User: The target is a DUF1801 domain-containing protein from Pseudonocardiaceae: MTYTADPRVDAYIDALPEWQQAVCHEVRELVHAADPEVEETIKRTRQPYFVLEGNVCALLAAKDHVNVFLYDGGIVSDPEGIITAGHDNKTARTVAFWRGDTINARALTAMFRQIIANNRAGGWRKLKREGSCPEGRLRGVERPEGVLQGTPA

The starting minibinder is: QESNAEVEEEVERLAENADNSSLLNFIEDFLQEVMRDEGSSSRAAERADNLASYIMLDVDDDDGDESDSEDIKEAAEQAQAVIREMEQ

Here is the predicted structure of the unmutated complex.
């Protein structure tokens, strides 16, 4: 699995305490493993974001924990209950890790894949006004006949 | 203490000036300081975590328009709530 590392994301992680670096490295590997087209960038001044046709997740290390903020986390399925916070937000949710926590890699990767599938299925509509709204075209009438998430293997 | 009162005033000033990008950056910097200084058992830090996720992922960073101003106003109001928690 190969991806193009953003050196600004490297710099963010390298500045953290060793245990937080380990958490961030593992999360970074999991989001790229979820889909090879995931890219990295910096937004909100200096925060790492992982994106694929929209946000997938972002990292924010705090004093005693590392937050993984999930885009659309309130919409995706969480059968193992890994979301720790954010339930008052619109759709953003948090998986937080404290020192000594084990990352549930399968559950977290599954959530990343759901978020990515949602992005691919419809997130682009809000940004593609020019391309998807030519004069006189019907919008949303016959298009999503119960568009199902593209279930990856 | 002086940073809390100054933060409240700056949030209000930026919100009234409709300088949304500066306001969001200021709030984010403030929230990161709260999260850096306080442990996760702090109510203020918990609110700061939640607001940070809201700003970073729910408040779209597209070019502003009038519909985005309600999300910006919500972010500013929640920043004030974090300050009030720090003072309790």
């Amino acid at each position: 699995m190969t991806y193009t590392a953003d050196p600004r994301v490297d710099a963010y992680i390298d500045a953290l305490p060793e245990w937080q670096q380990a958490v961030c490295h593992e999360v970074r590997e999991l989001v790229h493993a979820a889909d090879p087209e995931v890219e990295e960038t910096i937004k909100r001044t200096r925060q790492p974001y992982f994106v694929l046709e929209g946000n997938v997740c972002a990292l924010l290390a705090a004093k005693d924990h590392v937050n993984v903020f999930l885009y659309d986390g309130g919409i995706v399925s969480d059968p193992e209950g890994i979301i720790t916070a954010g339930h008052d937000n619109k759709t953003a949710r948090t998986v937080a890790f404290w020192r000594g926590d084990t990352i549930n890699a399968r559950a977290l990767t599954a959530m990343f894949r759901q978020i990515i599938a949602n992005n691919r299925a419809g997130g682009w509509r809000k940004l593609k006004r020019e391309g998807s709204c030519p004069e006189g075209r019907l919008r949303g009438v016959e298009r999503p006949e119960g568009v199902l998430q593209g279930t990856p293997a | 203490q002086e940073s809390n009162a100054e933060v409240e005033e700056e949030v209000e000033r930026l919100a009234e000036n409709a300088d949304n990008s500066s306001l969001l950056n200021f709030i984010e910097d403030f929230l990161q300081e709260v999260m850096r200084d306080e442990g996760s058992s702090s109510r203020a830090a918990e609110r700061a975590d939640n607001l940070a996720s809201y700003i970073m992922l729910d408040v779209d960073d597209d070019d502003g328009d009038e519909s985005d101003s309600e999300d910006i106003k919500e972010a500013a109001e929640q920043a004030q709530a974090v300050i009030r928690e720090m003072e309790q």

Advisor: Every structure and every effect on binding here is a computed prediction, not a measurement.

User: Is the binder worse after M35A/M56N than at the start?

Advisor: Yes, it is predicted to bind far worse, so the start remains the working design. In the binder's second helix, Met35 rests against target Leu60 and shares a backbone hydrogen bond with Lys63. In its third helix, Met56 lies against target Gln47, Tyr49 and Phe69. Both replacements remove nonpolar bulk, but the variant cannot be placed reliably on the target, and neither can be blamed alone.

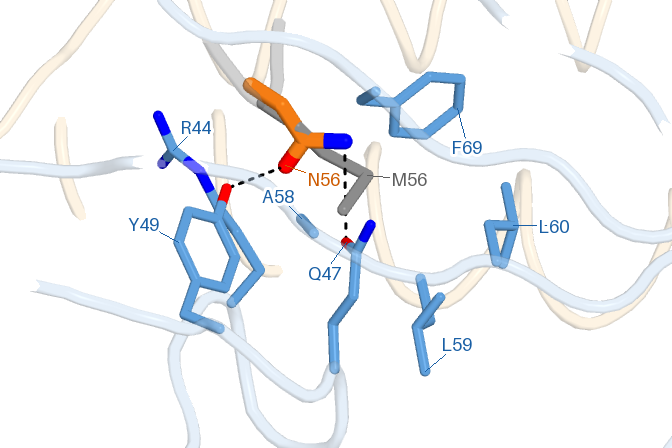
M56N near target Gln47, Tyr49 and Phe69, with the old side chain gray, the new one orange and target residues blue. In every panel, a dashed line is a polar contact in that particular model; the text follows the consensus of the predictions, so the two can differ.

User: Could E28K/D58N weaken the interaction?

Advisor: Yes, the prediction is that it does, and the pair is dropped. Binder Glu28 forms a salt bridge with target Arg44, whereas lysine hydrogen-bonds to Thr45. Binder Asp58 hydrogen-bonds to the backbone of the target's Lys90–Ala92 loop, whereas neutral asparagine only grazes Asn89. Losing that grip may matter, but the binder also shifts, and the two effects cannot be separated.

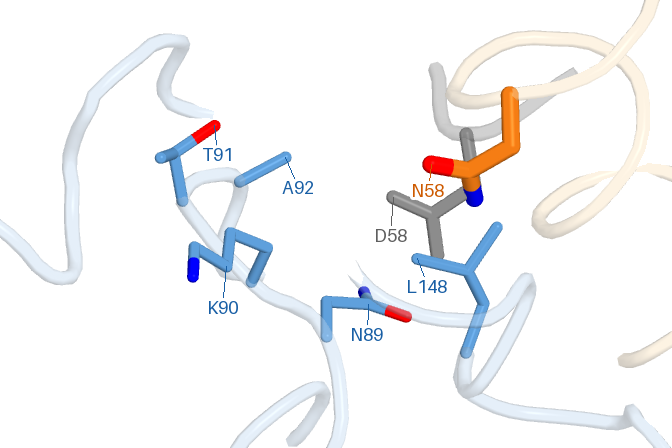
D58N beside target Asn89, Lys90, Thr91 and Ala92.

User: Would G39E count as an affinity-maturing replacement?

Advisor: No, it erodes predicted affinity, so glycine stays. Gly39, in a binder loop, brushes target Lys63 and Asp64, while glutamate finds no lasting partner. Neighbouring binder Ser40 loses its hydrogen bonds to target Asp64 and Trp98, although contacts form elsewhere. The loop may need glycine's backbone freedom.

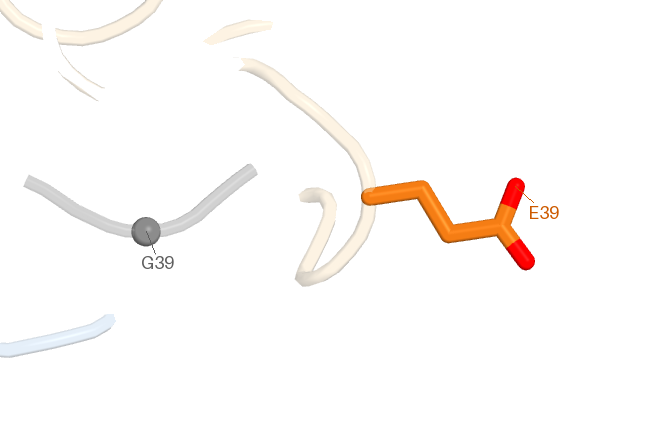
G39E, with the old binder laid onto the new pose and no target residue near enough to draw.

User: What is the expected affinity change for A52K/M56D?

Advisor: A large decrease is expected, and the working design stands. Binder Ala52 and Met56 both lean on target Phe69 from the third helix. The variant has no dependable placement to inspect, but charged groups are costly to bury against an aromatic ring, so either replacement could be responsible.

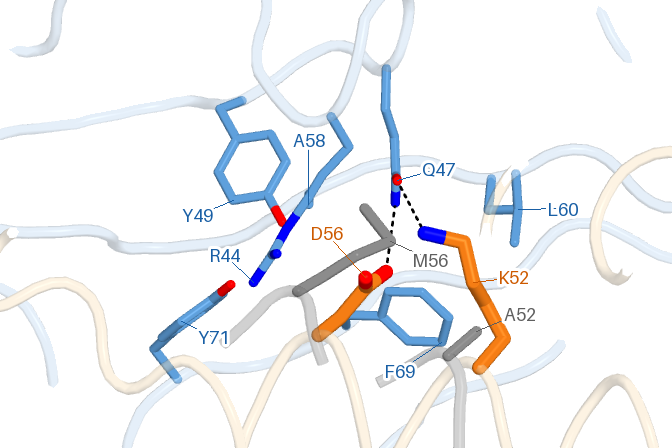
A52K/M56D near target Gln47, Tyr49, Phe69 and Tyr71.

User: Real talk, is R36Y/D62A bad news for binding?

Advisor: No, the predicted news is neutral, and the pair is not carried forward. Binder Arg36 sits near the like-charged target Arg46. Tyrosine removes that pairing, lies along target Ala61 to Lys63 and hydrogen-bonds to the Ala61 backbone. Binder loop residue Asp62 has no steady partner, while alanine touches target Gly54 and Asn55. Binder Ser40 again loses its hydrogen bonds, so gains and losses may cancel.

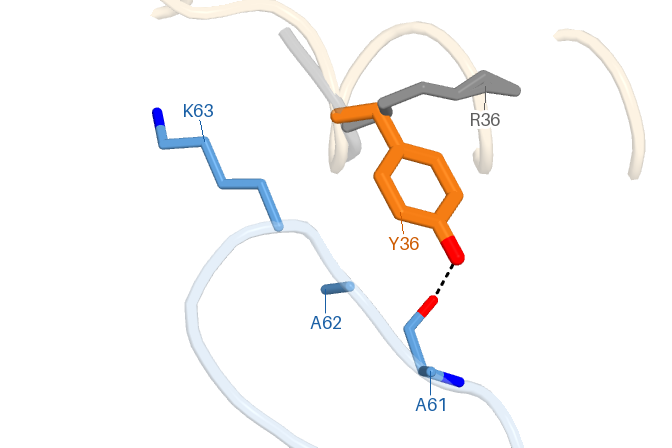
R36Y beside target Ala61, Ala62 and Lys63, with the old binder laid onto the new pose.

User: Does E28R/S40A strengthen binding?

Advisor: Yes, it strengthens modelled binding and becomes the working design. Binder Arg28 still lies against target Arg44, although like charges replace the salt bridge. Binder Ala40 gives up serine's bonds to target Asp64 and Trp98 for a backbone hydrogen bond to Lys63. Elsewhere, binder Arg36 gains a bond to the backbone of target Ala62, and the backbone of binder Met56 bonds to target Arg44. These adjustments may outweigh the repulsion, but neither replacement can take sole credit.

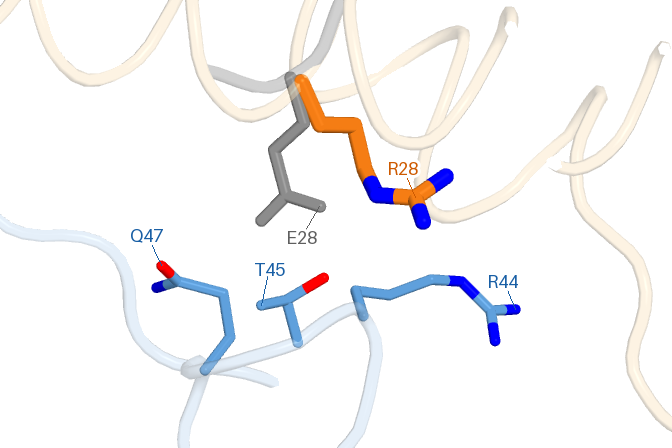
E28R near target Arg44, Thr45 and Gln47.

User: Is the binder worse than the working design after M56N/L57I?

Advisor: No, it is predicted to bind better, and both replacements are kept. Binder Asn56 loses methionine's packing against target Tyr49 and Phe69, but keeps the backbone bonds to Arg44 and Tyr71 and adds a hydrogen bond to Gln47. Binder Ile57 covers target Phe69, Tyr71 and Ala92 as leucine does, leaving Leu70 and gaining a backbone bond to Arg125. M56N is also part of the first step's large loss, so its effect seems to depend on the surrounding sequence, or that loss comes from M35A.

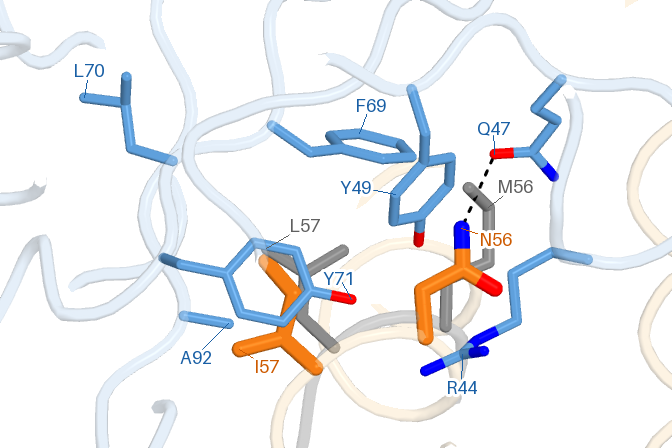
M56N/L57I among target Arg44, Gln47, Phe69, Tyr71 and Ala92.

User: Could D49I/S53D weaken the interaction?

Advisor: Yes, it is expected to weaken it greatly, and it is discarded. In the binder's third helix, Asp49 hydrogen-bonds to target His65 and Asn67, and Ser53 sits against target Phe69. No trustworthy complex emerges for the variant. Isoleucine's side chain cannot make those bonds, and aspartate would put charge beside the ring, so both are suspects.

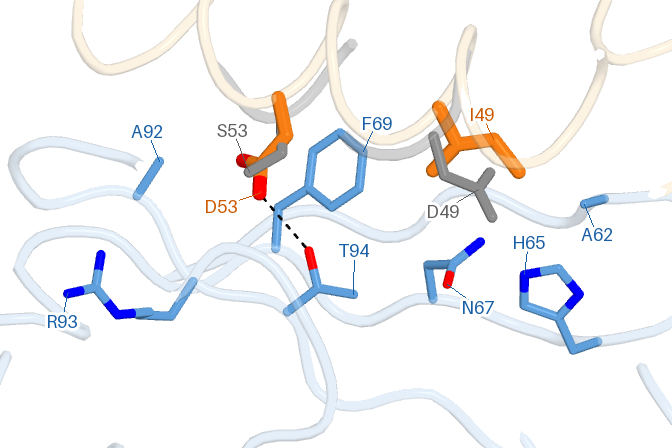
D49I/S53D near target His65, Asn67 and Phe69.

User: Would R28S be considered affinity-maturing?

Advisor: No, computed affinity falls, so arginine stays. Serine hydrogen-bonds to target Gln47 but loses the packing against Arg44. Binder Asn56 also loses its backbone bond to that arginine, although binder Leu24, Asn25 and Ile55 pick up contacts with it. Since removing the like charge does not help, side-chain reach may matter more here.

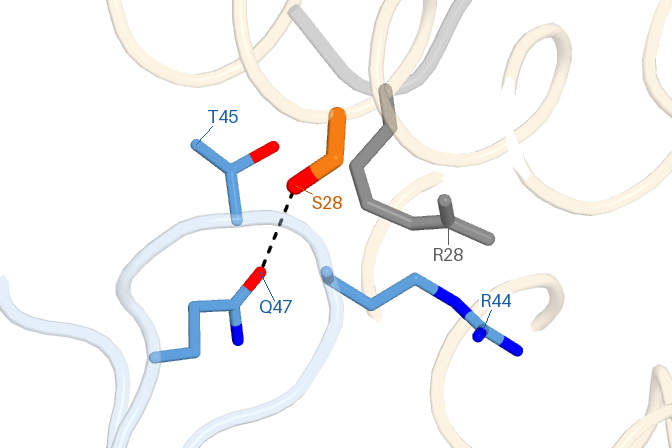
R28S beside target Arg44, Thr45 and Gln47.

User: What affinity change is expected for D49H?

Advisor: A large predicted decrease, so the binder keeps Asp49. Histidine still hydrogen-bonds to target His65 but only rests against Asn67, and binder Asp60 and Asp62 lose contacts with target Arg44. This single replacement suggests that the site needs a compact carboxylate able to bond to both His65 and Asn67.

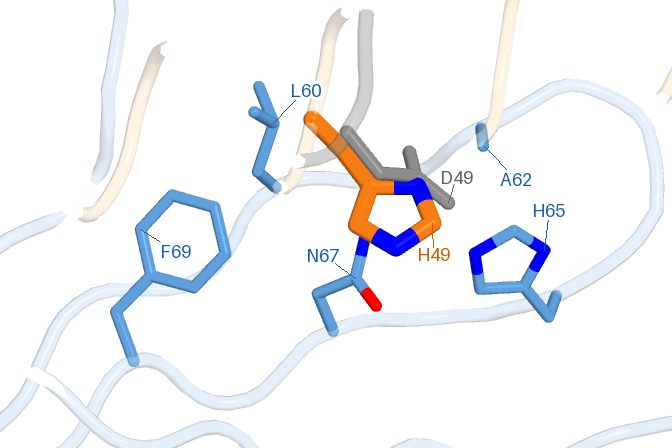
D49H next to target His65 and Asn67.

User: Real talk, is S53D/D58I bad news?

Advisor: Yes, modelled binding suffers badly, and neither replacement is kept. Binder Ser53 touches target Phe69, while binder Asp58 holds the target's Lys90–Ala92 loop and forms a salt bridge with Arg125. Isoleucine cannot supply those polar contacts, but the variant's position is too uncertain to show which replacement does the damage.

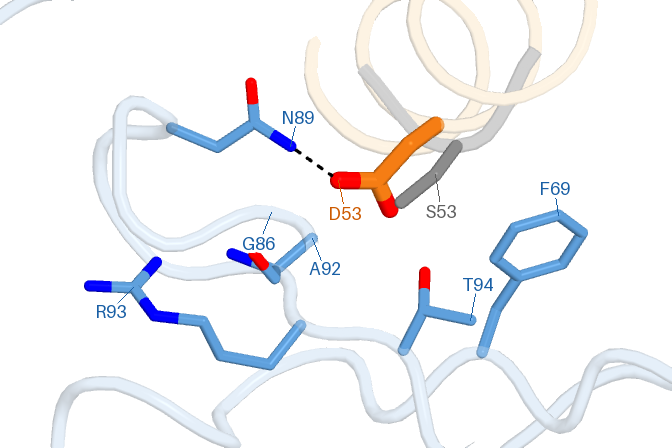
S53D near target Phe69, Asn89, Ala92 and Thr94.

User: Does Q78R strengthen binding to the target?

Advisor: Yes, binding is predicted to strengthen, and Arg78 joins the working design. Gln78, in the binder's fourth helix, has no regular target partner, whereas the longer arginine hydrogen-bonds to target Asn89. Binder Asn50 also regains bonds to target Gly86 and Asn89, so the gain plausibly comes from securing that loop.

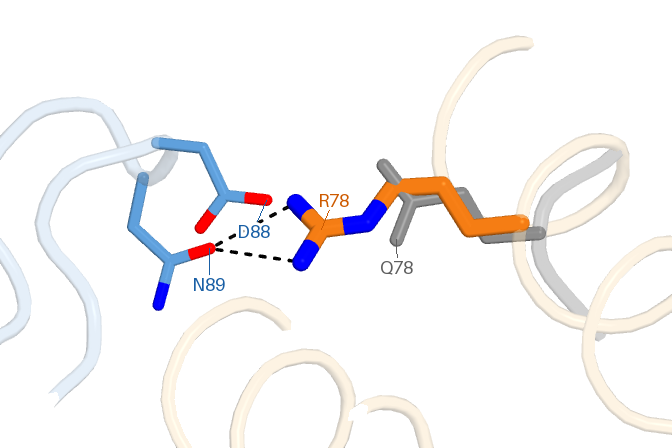
Q78R beside target Asp88 and Asn89.

User: Is the binder worse after D29S?

Advisor: Yes, it is predicted to bind worse, and aspartate stays. Asp29, in the binder's second helix, only skims target Arg46, and serine makes no consistent contact. Binder Asp60 and Asp62 lose contacts with target Arg44, while backbone-mediated bonds appear elsewhere. The negative charge may help position the binder near these arginines without a direct salt bridge.

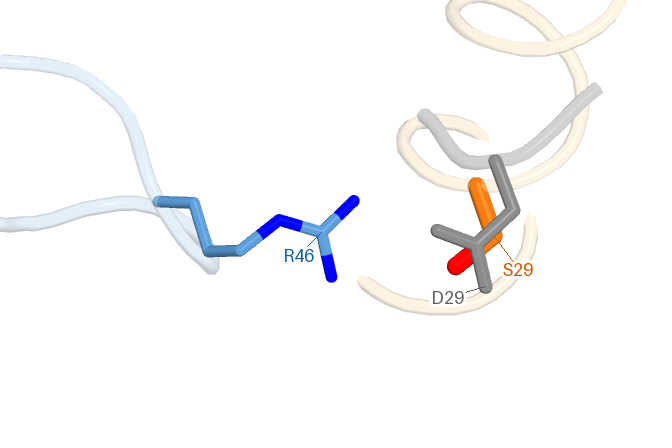
D29S near target Arg46.

User: Could D29S/E87M weaken the interaction?

Advisor: Yes, it weakens the modelled interaction, leaving the working design unchanged. Binder position 29 again loses its light touch on target Arg46, and position 87, in the fourth helix, makes no steady contact as either residue. Binder Asn56 loses its bond to target Gln47, and binder Asp60 its packing against target Arg44. The outcome resembles D29S alone, with no sign of rescue by methionine.

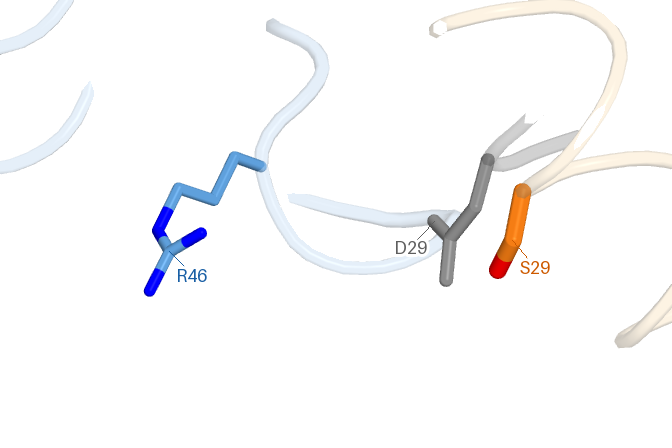
The D29S replacement of D29S/E87M, with target Arg46.

User: Would S53D by itself mature affinity?

Advisor: No, it sharply erodes predicted affinity, so serine stays. Binder Ser53 touches target Phe69 and hydrogen-bonds to Asn89. Aspartate remains against the ring but bonds to target Thr94 and the Arg93 backbone instead. Meanwhile, binder Ala52 comes off target Phe69, and binder Asn50 loses its bond to target Gly86. The new bonds probably cannot repay the cost of burying a charge, which also fits both paired steps containing S53D.

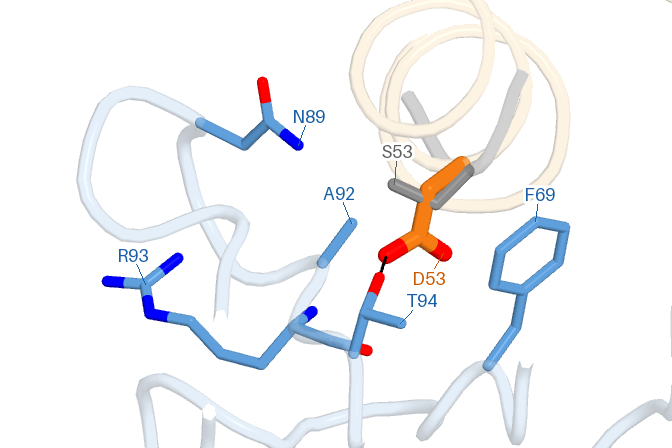
S53D among target Phe69, Asn89, Arg93 and Thr94.

User: What is the expected affinity change for N56M/D58I?

Advisor: A large decrease is expected, and the pair is rejected. Binder Asn56 bonds to target Arg44, Gln47 and Tyr71, and binder Asp58 to the target's Lys90–Ala92 loop, but the variant has no reliable bound arrangement. Earlier working designs tolerate Met56, so suspicion falls on D58I, though no step isolates it.

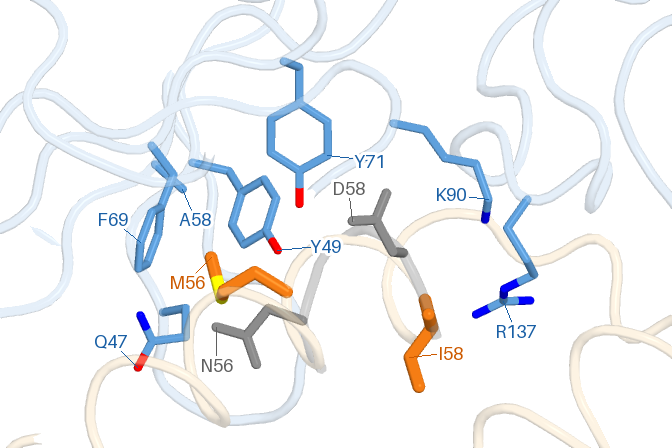
N56M/D58I near target Gln47, Phe69, Tyr71 and Lys90.

User: Which design is best overall?

Advisor: The one carrying E28R/S40A/M56N/L57I/Q78R, which has a confidently modelled interface and is predicted to bind far better than the start: QESNAEVEEEVERLAENADNSSLLNFIRDFLQEVMRDEGASSRAAERADNLASYINIDVDDDDGDESDSEDIKEAAERAQAVIREMEQ

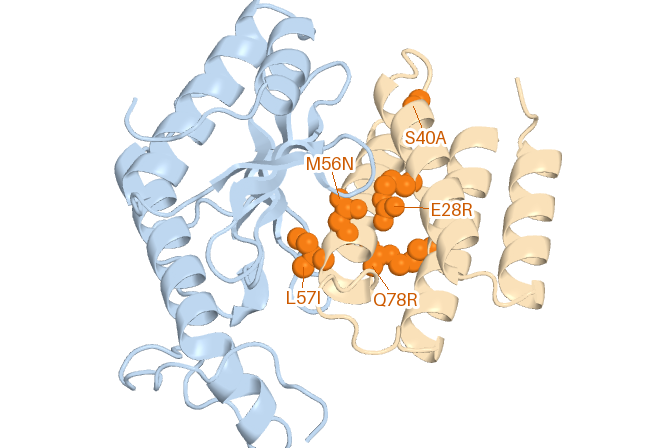
The final complex, with the target pale blue, the binder pale orange and side chains that differ from the start as orange spheres.

User: What does this target want from a binder?

Advisor: The predictions favor a third helix that covers target Phe69 with uncharged side chains: small ones at binder positions 52 and 53, and a branched hydrophobic one at 57. Aspartates flank this patch, with binder Asp49 bonding to target His65 and Asn67, and binder Asp58 to the target's Lys90–Ala92 loop. Binder Asn56 suits target Gln47, at least alongside binder Ile57.

Around that core, they favor a long side chain at binder position 28 against target Arg44, acidic binder residues at 29, 60 and 62 near the target's basic Lys43–Arg46 stretch, and binder Arg78 reaching target Asn89. The best design also retains binder Met35 against target Leu60, and Gly39 in its own loop.

They disfavor aspartate at binder position 53, histidine at 49, glutamate at 39 and serine at 28 or 29. Replacing Asp58 or adding charge at 52 and 56 also looks risky, though that evidence comes only from paired replacements.